Interviewer: The target is an archaeal RelE/ParE family toxin from a type II toxin-antitoxin system: MTKYEIYLEHRAAKQLRRLRGEIQSRIVESLRILGEHGFTARLNIKKLRGYRNHYRLRIGEYRILFEFVRPRRIIVYAILHRRRAYSTDVDKAT

The starting binder is a nanobody: EVQLVESGGGLVQAGGSLRLFCAASGFTFSSYVMAWLRQAPGKRREWVAMISRSGRTSYADSVKDRFTISRDNAKNTVSLQMNSLKPEDTAIYFCAASFIYSEYIPYVADHWGQGTQVTVSS

Folding the sequences together gives this model.
């Protein structure tokens, strides 16, 4: 039974499209696991410091930035290479 | 086995209306985002409309205010009401199911139908 509804914002959807097939597939599968099972230990998720209900899921060199919107929505707003992930987030979260 | 079966396609004059239906079986329908996509001759498949598990809807700009997507979780159906049809709407229309609500359904959809032809004559 699914726990959460996964939404990709326009920016995140464009970022996912531009990735190579292997990493793209890994990200999609990890988002499926997140939607089915929630914040499971199988997924490398950390809460972003200083932001309410914002999280980062790590897949290889990429970071999937998302907001948890109660009761059941996961809103993915960025999919970034680790080098860029945190600087972009600070500006968006405020 | 999973099946998505589209129906309701046909030939219609410009300015007319059609209602497409998609019947789903073999999976937990209420757990999926449902979508309609279309493919015109010589073009890539493009997203048309999406409806979330909870009933939130989104539309491509080209069909907004003319098309309405709806779902019936009790009957495992999704439909597309198409009004004010234009020759540019001529395409094969596909039903798709996904865990992910995204205009990128072609890359993330789990299940696809075979399609139903819609032809809009001038």
């Amino acid at each position: 039974m699914t726990k959460y509804e996964i939404y990709l914002e326009h920016r995140a959807a464009k970022q996912l499209r531009r990735l190579r097939g292997e990493i793209q597939s890994r990200i999609v599968e990890s988002l499926r696991i997140l939607g089915e099972h929630g914040f499971t230990a199988r997924l490398n998720i950390k809460k972003l410091r200083g932001y309410r209900n914002h999280y980062r899921l790590r897949i290889g060199e990429y970071r999937i930035l998302f907001e948890f919107v109660r009761p059941r929505r996961i809103i993915v707003y960025a999919i970034l290479h680790r080098r860029r992930a945190y600087s972009t987030d600070v500006d968006k979260a405020t | 086995e999973v099946q998505l079966v589209e129906s309701g396609g046909g030939l219609v004059q410009a300015g007319g209306s059609l209602r497409l239906f998609c019947a789903a079986s073999g999976f937990t329908f209420s757990s999926y985002v449902m979508a309609w996509l279309r493919q015109a001759p010589g073009k890539r498949r493009e997203w048309v409309a999406m409806i979330s598990r909870s009933g939130r809807t989104s539309y491509a700009d080209s069909v907004k205010d003319r098309f309405t997507i709806s779902r019936d979780n009790a009957k495992n159906t999704v439909s597309l009401q198409m009004n004010s049809l234009k020759p540019e709407d001529t395409a094969i229309y596909f039903c798709a199911a996904s865990f992910i609500y995204s205009e990128y359904i072609p890359y993330v959809a789990d299940h696809w139908g075979q399609g139903t032809q819609v032809t809009v004559s001038s």

How does it sit?

Designer: Its CDR3 loop pairs backbone to backbone with target Ile6 and Leu8, on a strand, and reaches the helical target residues Arg17 and Arg32. CDR2 meets target Thr2, Glu5 and Tyr7. Structures and outcomes alike are computed, with no lab measurement. Numbering is sequential along each chain, and residues are the binder's unless marked as the target's.

Interviewer: Take Arg53Lys, Arg56Asp and Ile100Pro. Arg53 touches target Thr2 and Glu5, Arg56 target Tyr7, and Ile100 target Ile6 and Leu8. Stronger, weaker or no change?

Designer: Much weaker in prediction, with no reliable pose. Proline may distort the neighbouring backbone pairing, though its effect isn't isolated.

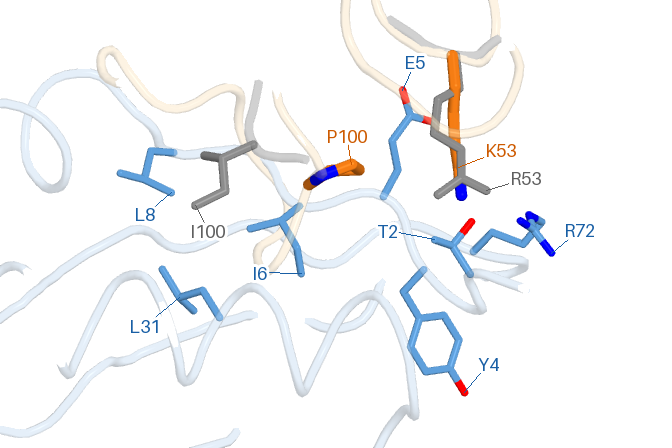
Arg53Lys and Ile100Pro overlaid on the earlier pose near target Glu5 and Ile6, with old side chains gray, new ones orange and target residues blue. Each close-up shows one of several predicted models, with close polar atoms joined by dashes; only those that persist from model to model count as bonds in the text.

Interviewer: Arg53His changes that same arginine, and Tyr104Gln replaces a ring lying against target Ala13, Lys14 and Arg17. Stronger or weaker than the running best?

Designer: Predicted about on par, so the start stays. His53 still touches target Glu5, and Gln104 target Ala13 and Arg17, which apparently suffices.

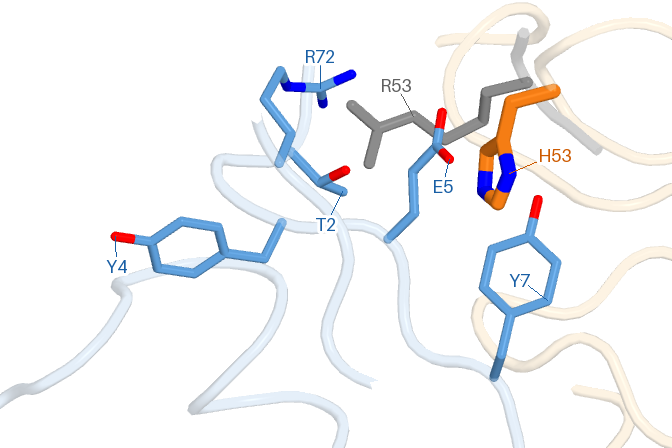
Arg53His near target Thr2 and Glu5.

Interviewer: Arg56Trp and Tyr101Thr replace residues touching target Tyr7, and Tyr101 also makes the backbone pairing. How does engagement change?

Designer: It is predicted to weaken, leaving the placement uncertain. Threonine may cover the strand less well than a ring.

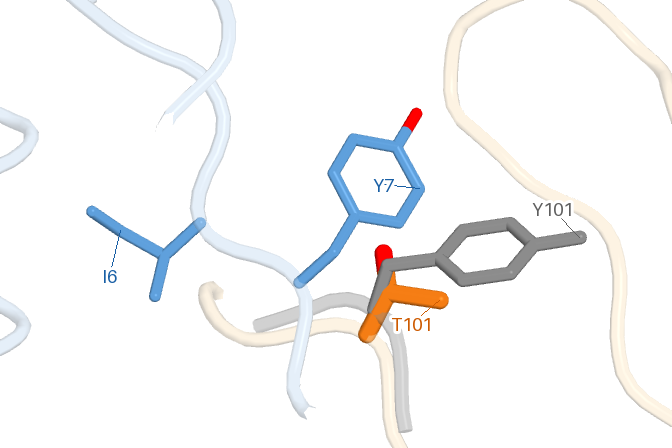
Tyr101Thr near target Ile6 and Tyr7.

Interviewer: Tyr104Ser and Tyr107Glu replace both rings against target Arg17. Does binding survive intact?

Designer: No, predicted binding weakens, and no clear pose emerges. Lost packing along that helix is a plausible cause.

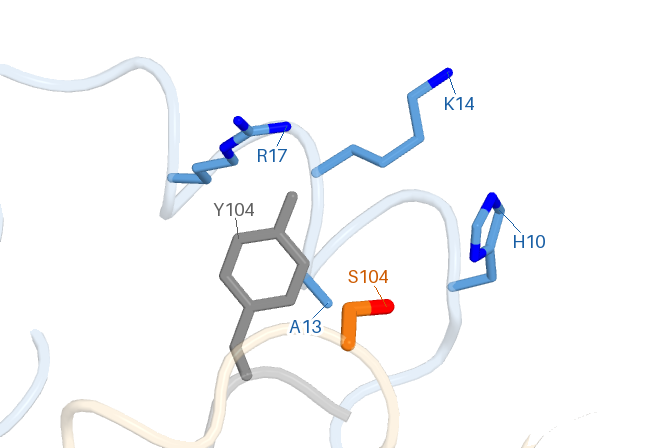
Tyr104Ser overlaid on the earlier pose near target Ala13, Lys14 and Arg17.

Interviewer: Tyr104Lys and Tyr107His change those rings too, while Ser52Ile replaces a hydrogen-bond partner of target Glu5. Stronger, weaker or unchanged?

Designer: Far weaker as modelled, without a dependable pose. Lysine may be repelled by target Lys14 and Arg17.

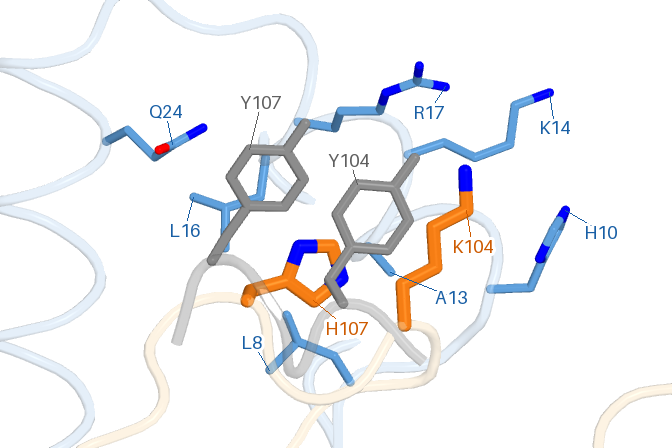
Tyr104Lys and Tyr107His overlaid on the earlier pose near target Lys14 and Arg17.

Interviewer: Consider Phe99Ser, Ile100Leu and Tyr101Leu. Phe99 rests on target Arg32, the others on the strand. How does this compare with the running best?

Designer: Predicted binding is far weaker, and the placement is unresolved. Reshaping consecutive side chains probably spoils the loop's fit.

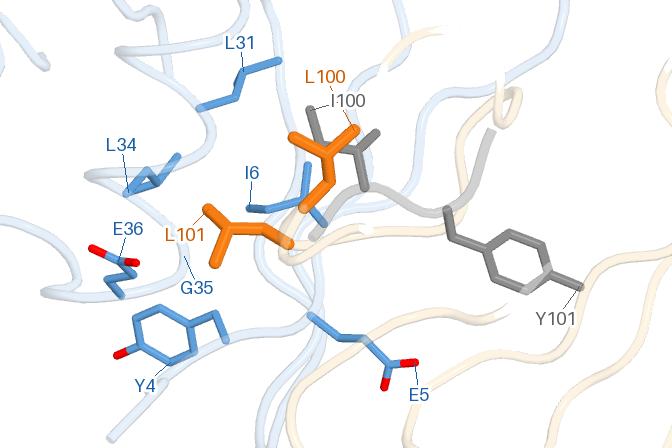
Ile100Leu and Tyr101Leu overlaid on the earlier pose near target Ile6 and Leu31.

Interviewer: Ser52Asp and Phe99Arg replace partners of target Glu5 and Arg32, respectively. What happens to engagement?

Designer: It strengthens greatly in prediction, and both replacements carry forward. Asp52 hydrogen-bonds to target Tyr7. Arg99 lies against target Arg32 despite their like charges and forms a salt bridge with target Glu36. Arg53 gains a salt bridge to target Glu5, Ile100 and Glu103 gain packing on target Arg32 and His10 respectively, and Arg56 leaves target Tyr7. The new polar pairings may seat both loops better, but neither replacement earns sole credit.

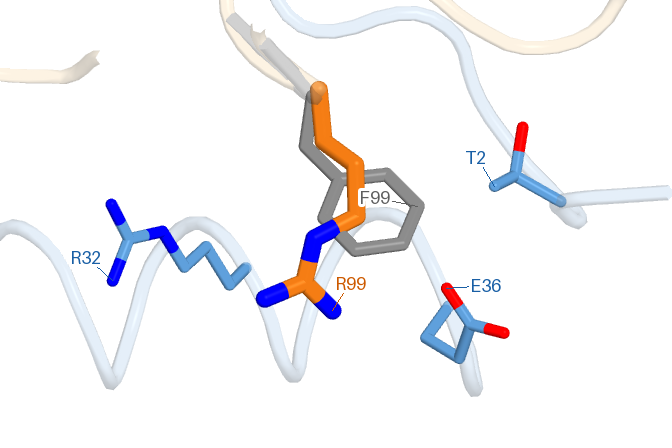
Phe99Arg near target Arg32 and Glu36.

Interviewer: Now Arg53Ser, Arg56Asp and Ile105Pro. Arg53 bonds to target Thr2 and Glu5, Arg56 sits near target Arg73, and Ile105 has no steady partner. Does binding hold?

Designer: No, it is predicted to fall sharply, with no settled pose. Losing Arg53's salt bridge may contribute.

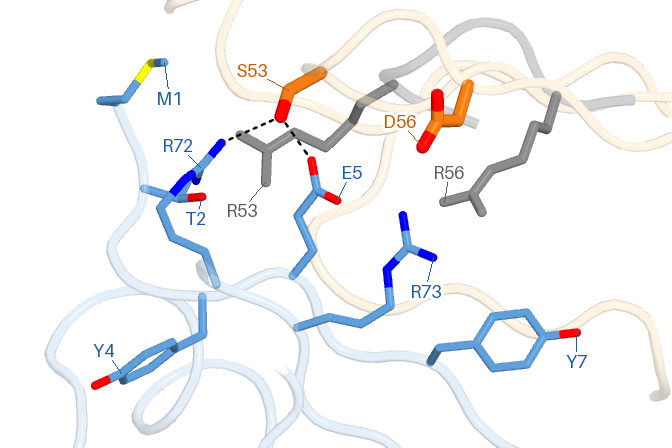
Arg53Ser and Arg56Asp near target Glu5 and Arg73.

Interviewer: With Glu103Ser, Tyr104Trp and Ala109Tyr, the old residues meet target His10, the Ala13 to Arg17 stretch, and Arg32, respectively. Stronger, weaker or no change?

Designer: Much weaker, by prediction, and not reliably placed. Serine may fall short of target His10, and the larger rings may crowd the interface.

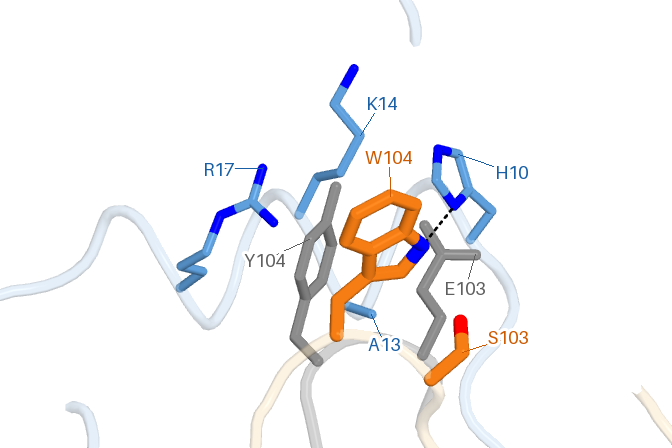
Tyr104Trp and Glu103Ser near target His10 and Lys14.

Interviewer: Asp52Ser, Arg53Ser and Glu103Lys replace partners of target Tyr7, Glu5 and His10. Stronger or weaker than the running best?

Designer: Weaker, as computed. Ser53 and Ser54 hydrogen-bond to target Glu5, but Ser52 only grazes the strand, Lys103 finds no steady partner, and Ile100 leaves target Arg32. The new bonds apparently cannot compensate.

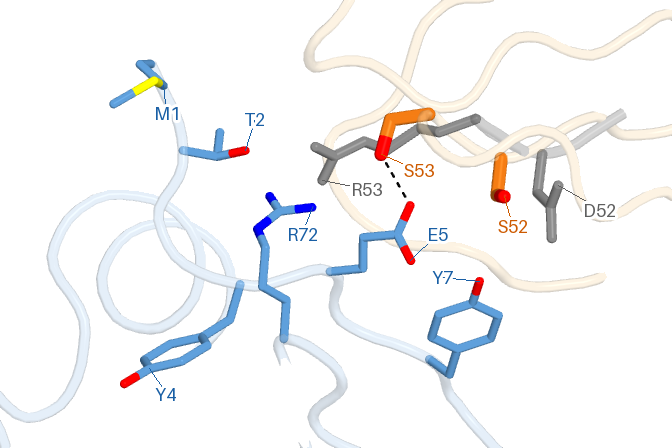
Arg53Ser and Asp52Ser near target Glu5 and Tyr7.

Interviewer: Take Arg56Asp, Ile105Pro and Pro106Glu. Arg56 is near target Arg73, and the others lack steady contacts. How does engagement change?

Designer: Predicted engagement strengthens, and all three carry forward. None steadily touches the target, so contacts don't explain it. Relieved repulsion from target Arg73 or an altered loop shape might.

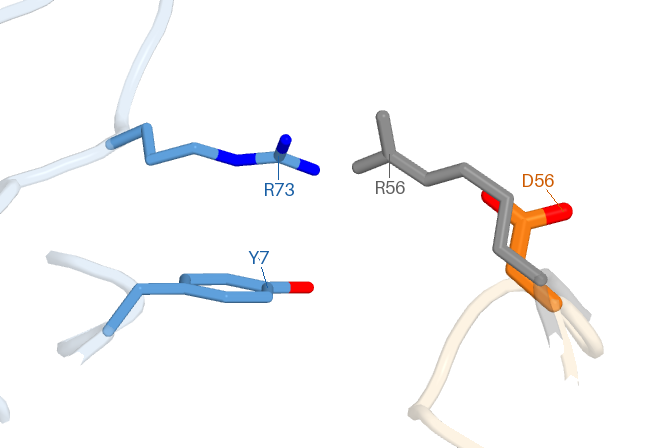
Arg56Asp near target Tyr7 and Arg73.

Interviewer: Arg99Gly, Tyr101Ile and Ser102Asn replace residues resting on target Arg32, Tyr7 and Leu8. Does binding survive?

Designer: No, modelled binding weakens greatly, and the pose is uncertain. Glycine's flexibility and the missing ring could unsettle the strand pairing.

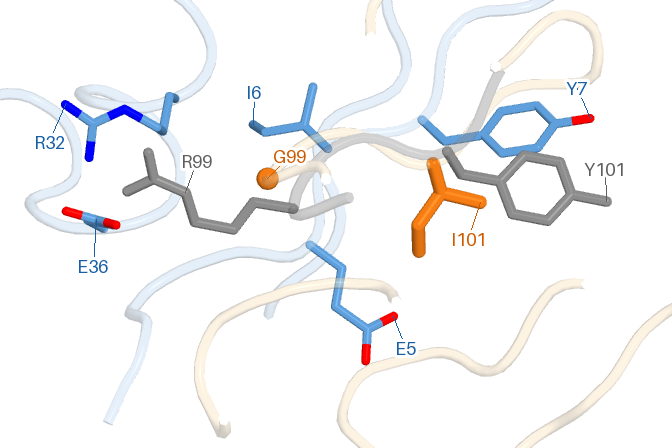
Tyr101Ile and Arg99Gly near target Tyr7 and Arg32.

Interviewer: In Ser31Arg with Tyr107Gln, the serine only brushes target Met1, and the tyrosine lies against target Arg17. Stronger, weaker or unchanged?

Designer: Weaker in prediction. Arg31 rests on target Met1 and Gln107 still meets target Arg17, so the cause is unclear. A ring may suit that arginine's flat end better.

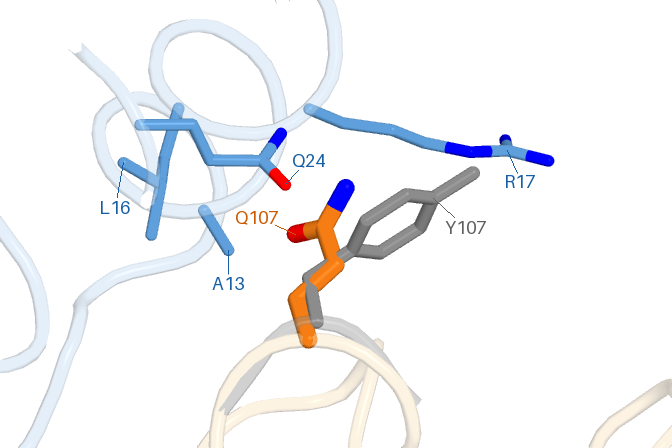
Tyr107Gln near target Arg17.

Interviewer: Consider Arg53Ser, Ile100Leu and Glu103Ala. Arg53 touches target Glu5, Glu103 target His10, and Ile100 nestles among target Ile6, Leu8, Leu31 and Arg32. How does this design compare?

Designer: Far weaker than the running best in prediction, with no trustworthy pose. Leucine's different branching may fit poorly, and alanine's side chain cannot hydrogen-bond.

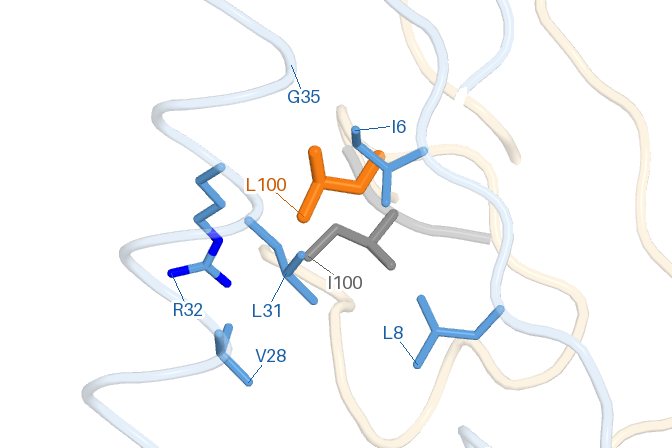
Ile100Leu near target Ile6, Leu8 and Leu31.

Interviewer: Ser54Asn changes a residue without steady contacts, and Ile100Thr changes that same isoleucine. What happens to engagement?

Designer: It drops steeply as modelled, leaving no clear placement. A polar hydroxyl probably suits that hydrophobic patch poorly, though Asn54 could contribute.

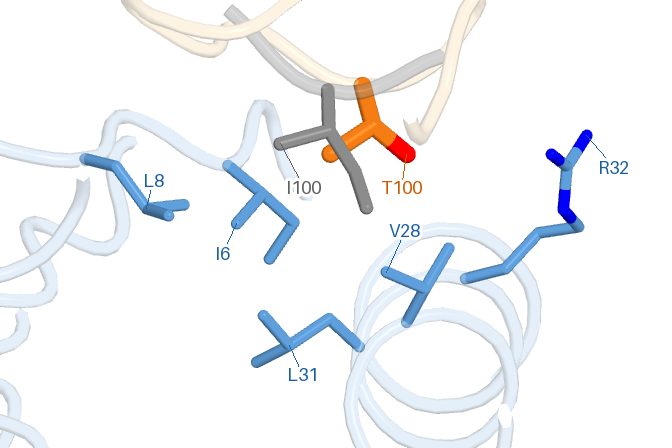
Ile100Thr near target Ile6, Leu8 and Leu31.

Interviewer: Ile100Leu, Tyr101Phe and Glu103Ala alter partners of that patch, the strand and target His10. Does binding stay intact?

Designer: No, it is predicted to weaken greatly, without a firm pose. Ile100Leu and Glu103Ala recur from an earlier loss, so the missing tyrosine hydroxyl need not be responsible.

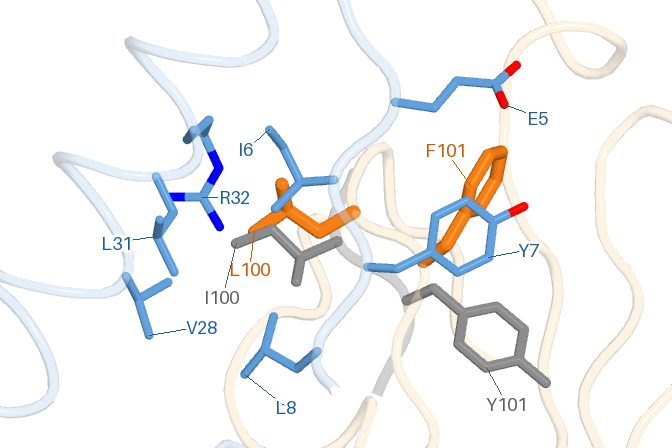
Ile100Leu and Tyr101Phe near target Ile6, Tyr7 and Leu8.

Interviewer: Arg99Gln and Ala109Pro both replace partners of target Arg32, with Ala109 bonding through its backbone. Stronger, weaker or no change?

Designer: Much weaker as computed, with the placement unresolved. Proline may bend that backbone away, and losing Arg99's charge may matter too.

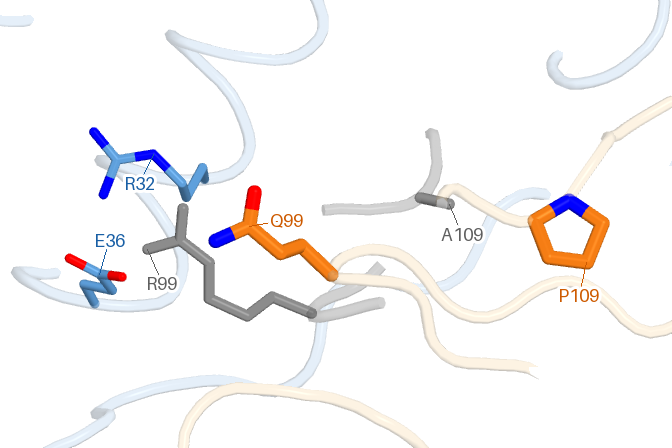
Arg99Gln and Ala109Pro near target Arg32 and Glu36.

Interviewer: Asp56Arg, Arg99Phe and Pro105Ile restore starting residues. Of the outgoing three, only Arg99 has a steady partner, target Arg32. Stronger or weaker than the running best?

Designer: Far weaker, by prediction. Phe99 touches target Thr2, Arg32, Gly35 and Glu36, and Arg56 hydrogen-bonds to target Tyr7. However, Arg56 again nears target Arg73, and Val108 and Ala109 lose their backbone bonds to target Arg32, which may outweigh those gains.

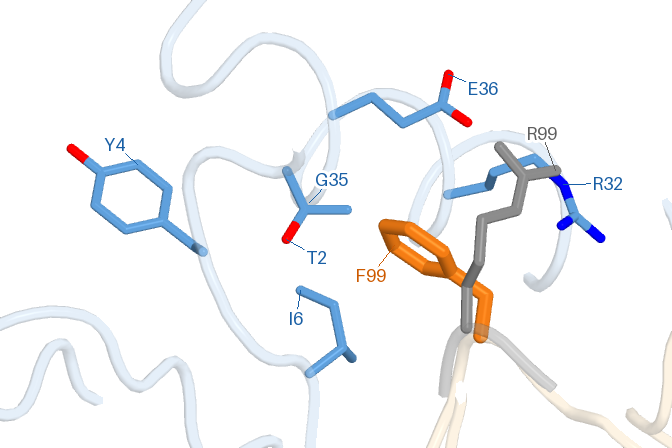
Arg99Phe near target Arg32, Gly35 and Glu36.

Interviewer: Glu103Ser and Tyr104Gly replace residues covering target His10, Ala13, Lys14 and Arg17. How does engagement change?

Designer: Predicted engagement weakens greatly, with no reliable pose. Such small residues probably leave that helix uncovered.

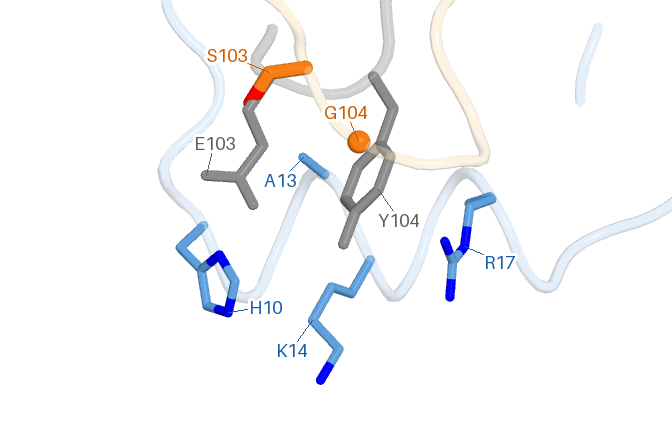
Tyr104Gly and Glu103Ser overlaid on the earlier pose near target His10 and Arg17.

Interviewer: Which design is best overall?

Designer: The one carrying Ser52Asp, Arg56Asp, Phe99Arg, Ile105Pro and Pro106Glu. It is predicted to bind far better than the start, with moderate confidence in its interface: EVQLVESGGGLVQAGGSLRLFCAASGFTFSSYVMAWLRQAPGKRREWVAMIDRSGDTSYADSVKDRFTISRDNAKNTVSLQMNSLKPEDTAIYFCAASRIYSEYPEYVADHWGQGTQVTVSS

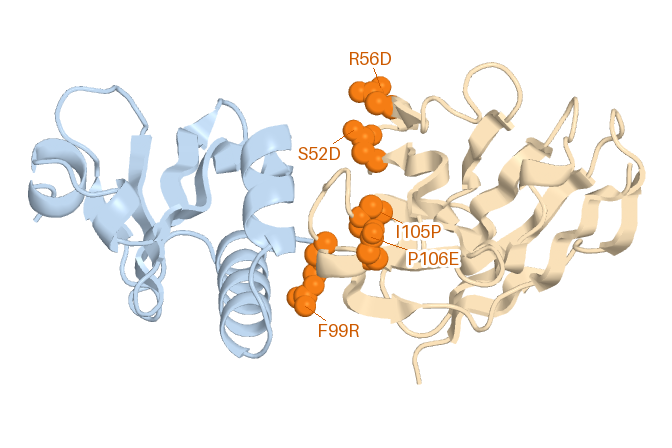
The final complex, with the target pale blue, the binder pale orange and side chains that differ from the start as orange spheres.

Interviewer: What does this target want from a binder?

Designer: The predictions favor isoleucine at 100 against target Ile6, Leu8 and Leu31, with Tyr101 pairing along the strand. They favor Glu103 hydrogen-bonding to target His10, and tyrosines at 104 and 107 against target Arg17, although glutamine at 104 is tolerated in one design. Around target Arg32, they favor Arg99, a salt bridge from Asp110 and backbone bonds from Val108 and Ala109. In CDR2, they favor Asp52 bonding to target Tyr7, Arg53 against target Glu5, and perhaps no positive charge at 56.

They disfavor designs that replace Ile100 or Tyr101, shorten Glu103 or reverse its charge, or put proline or bulk at 109. Since every design combines replacements, these preferences for single positions remain inferences.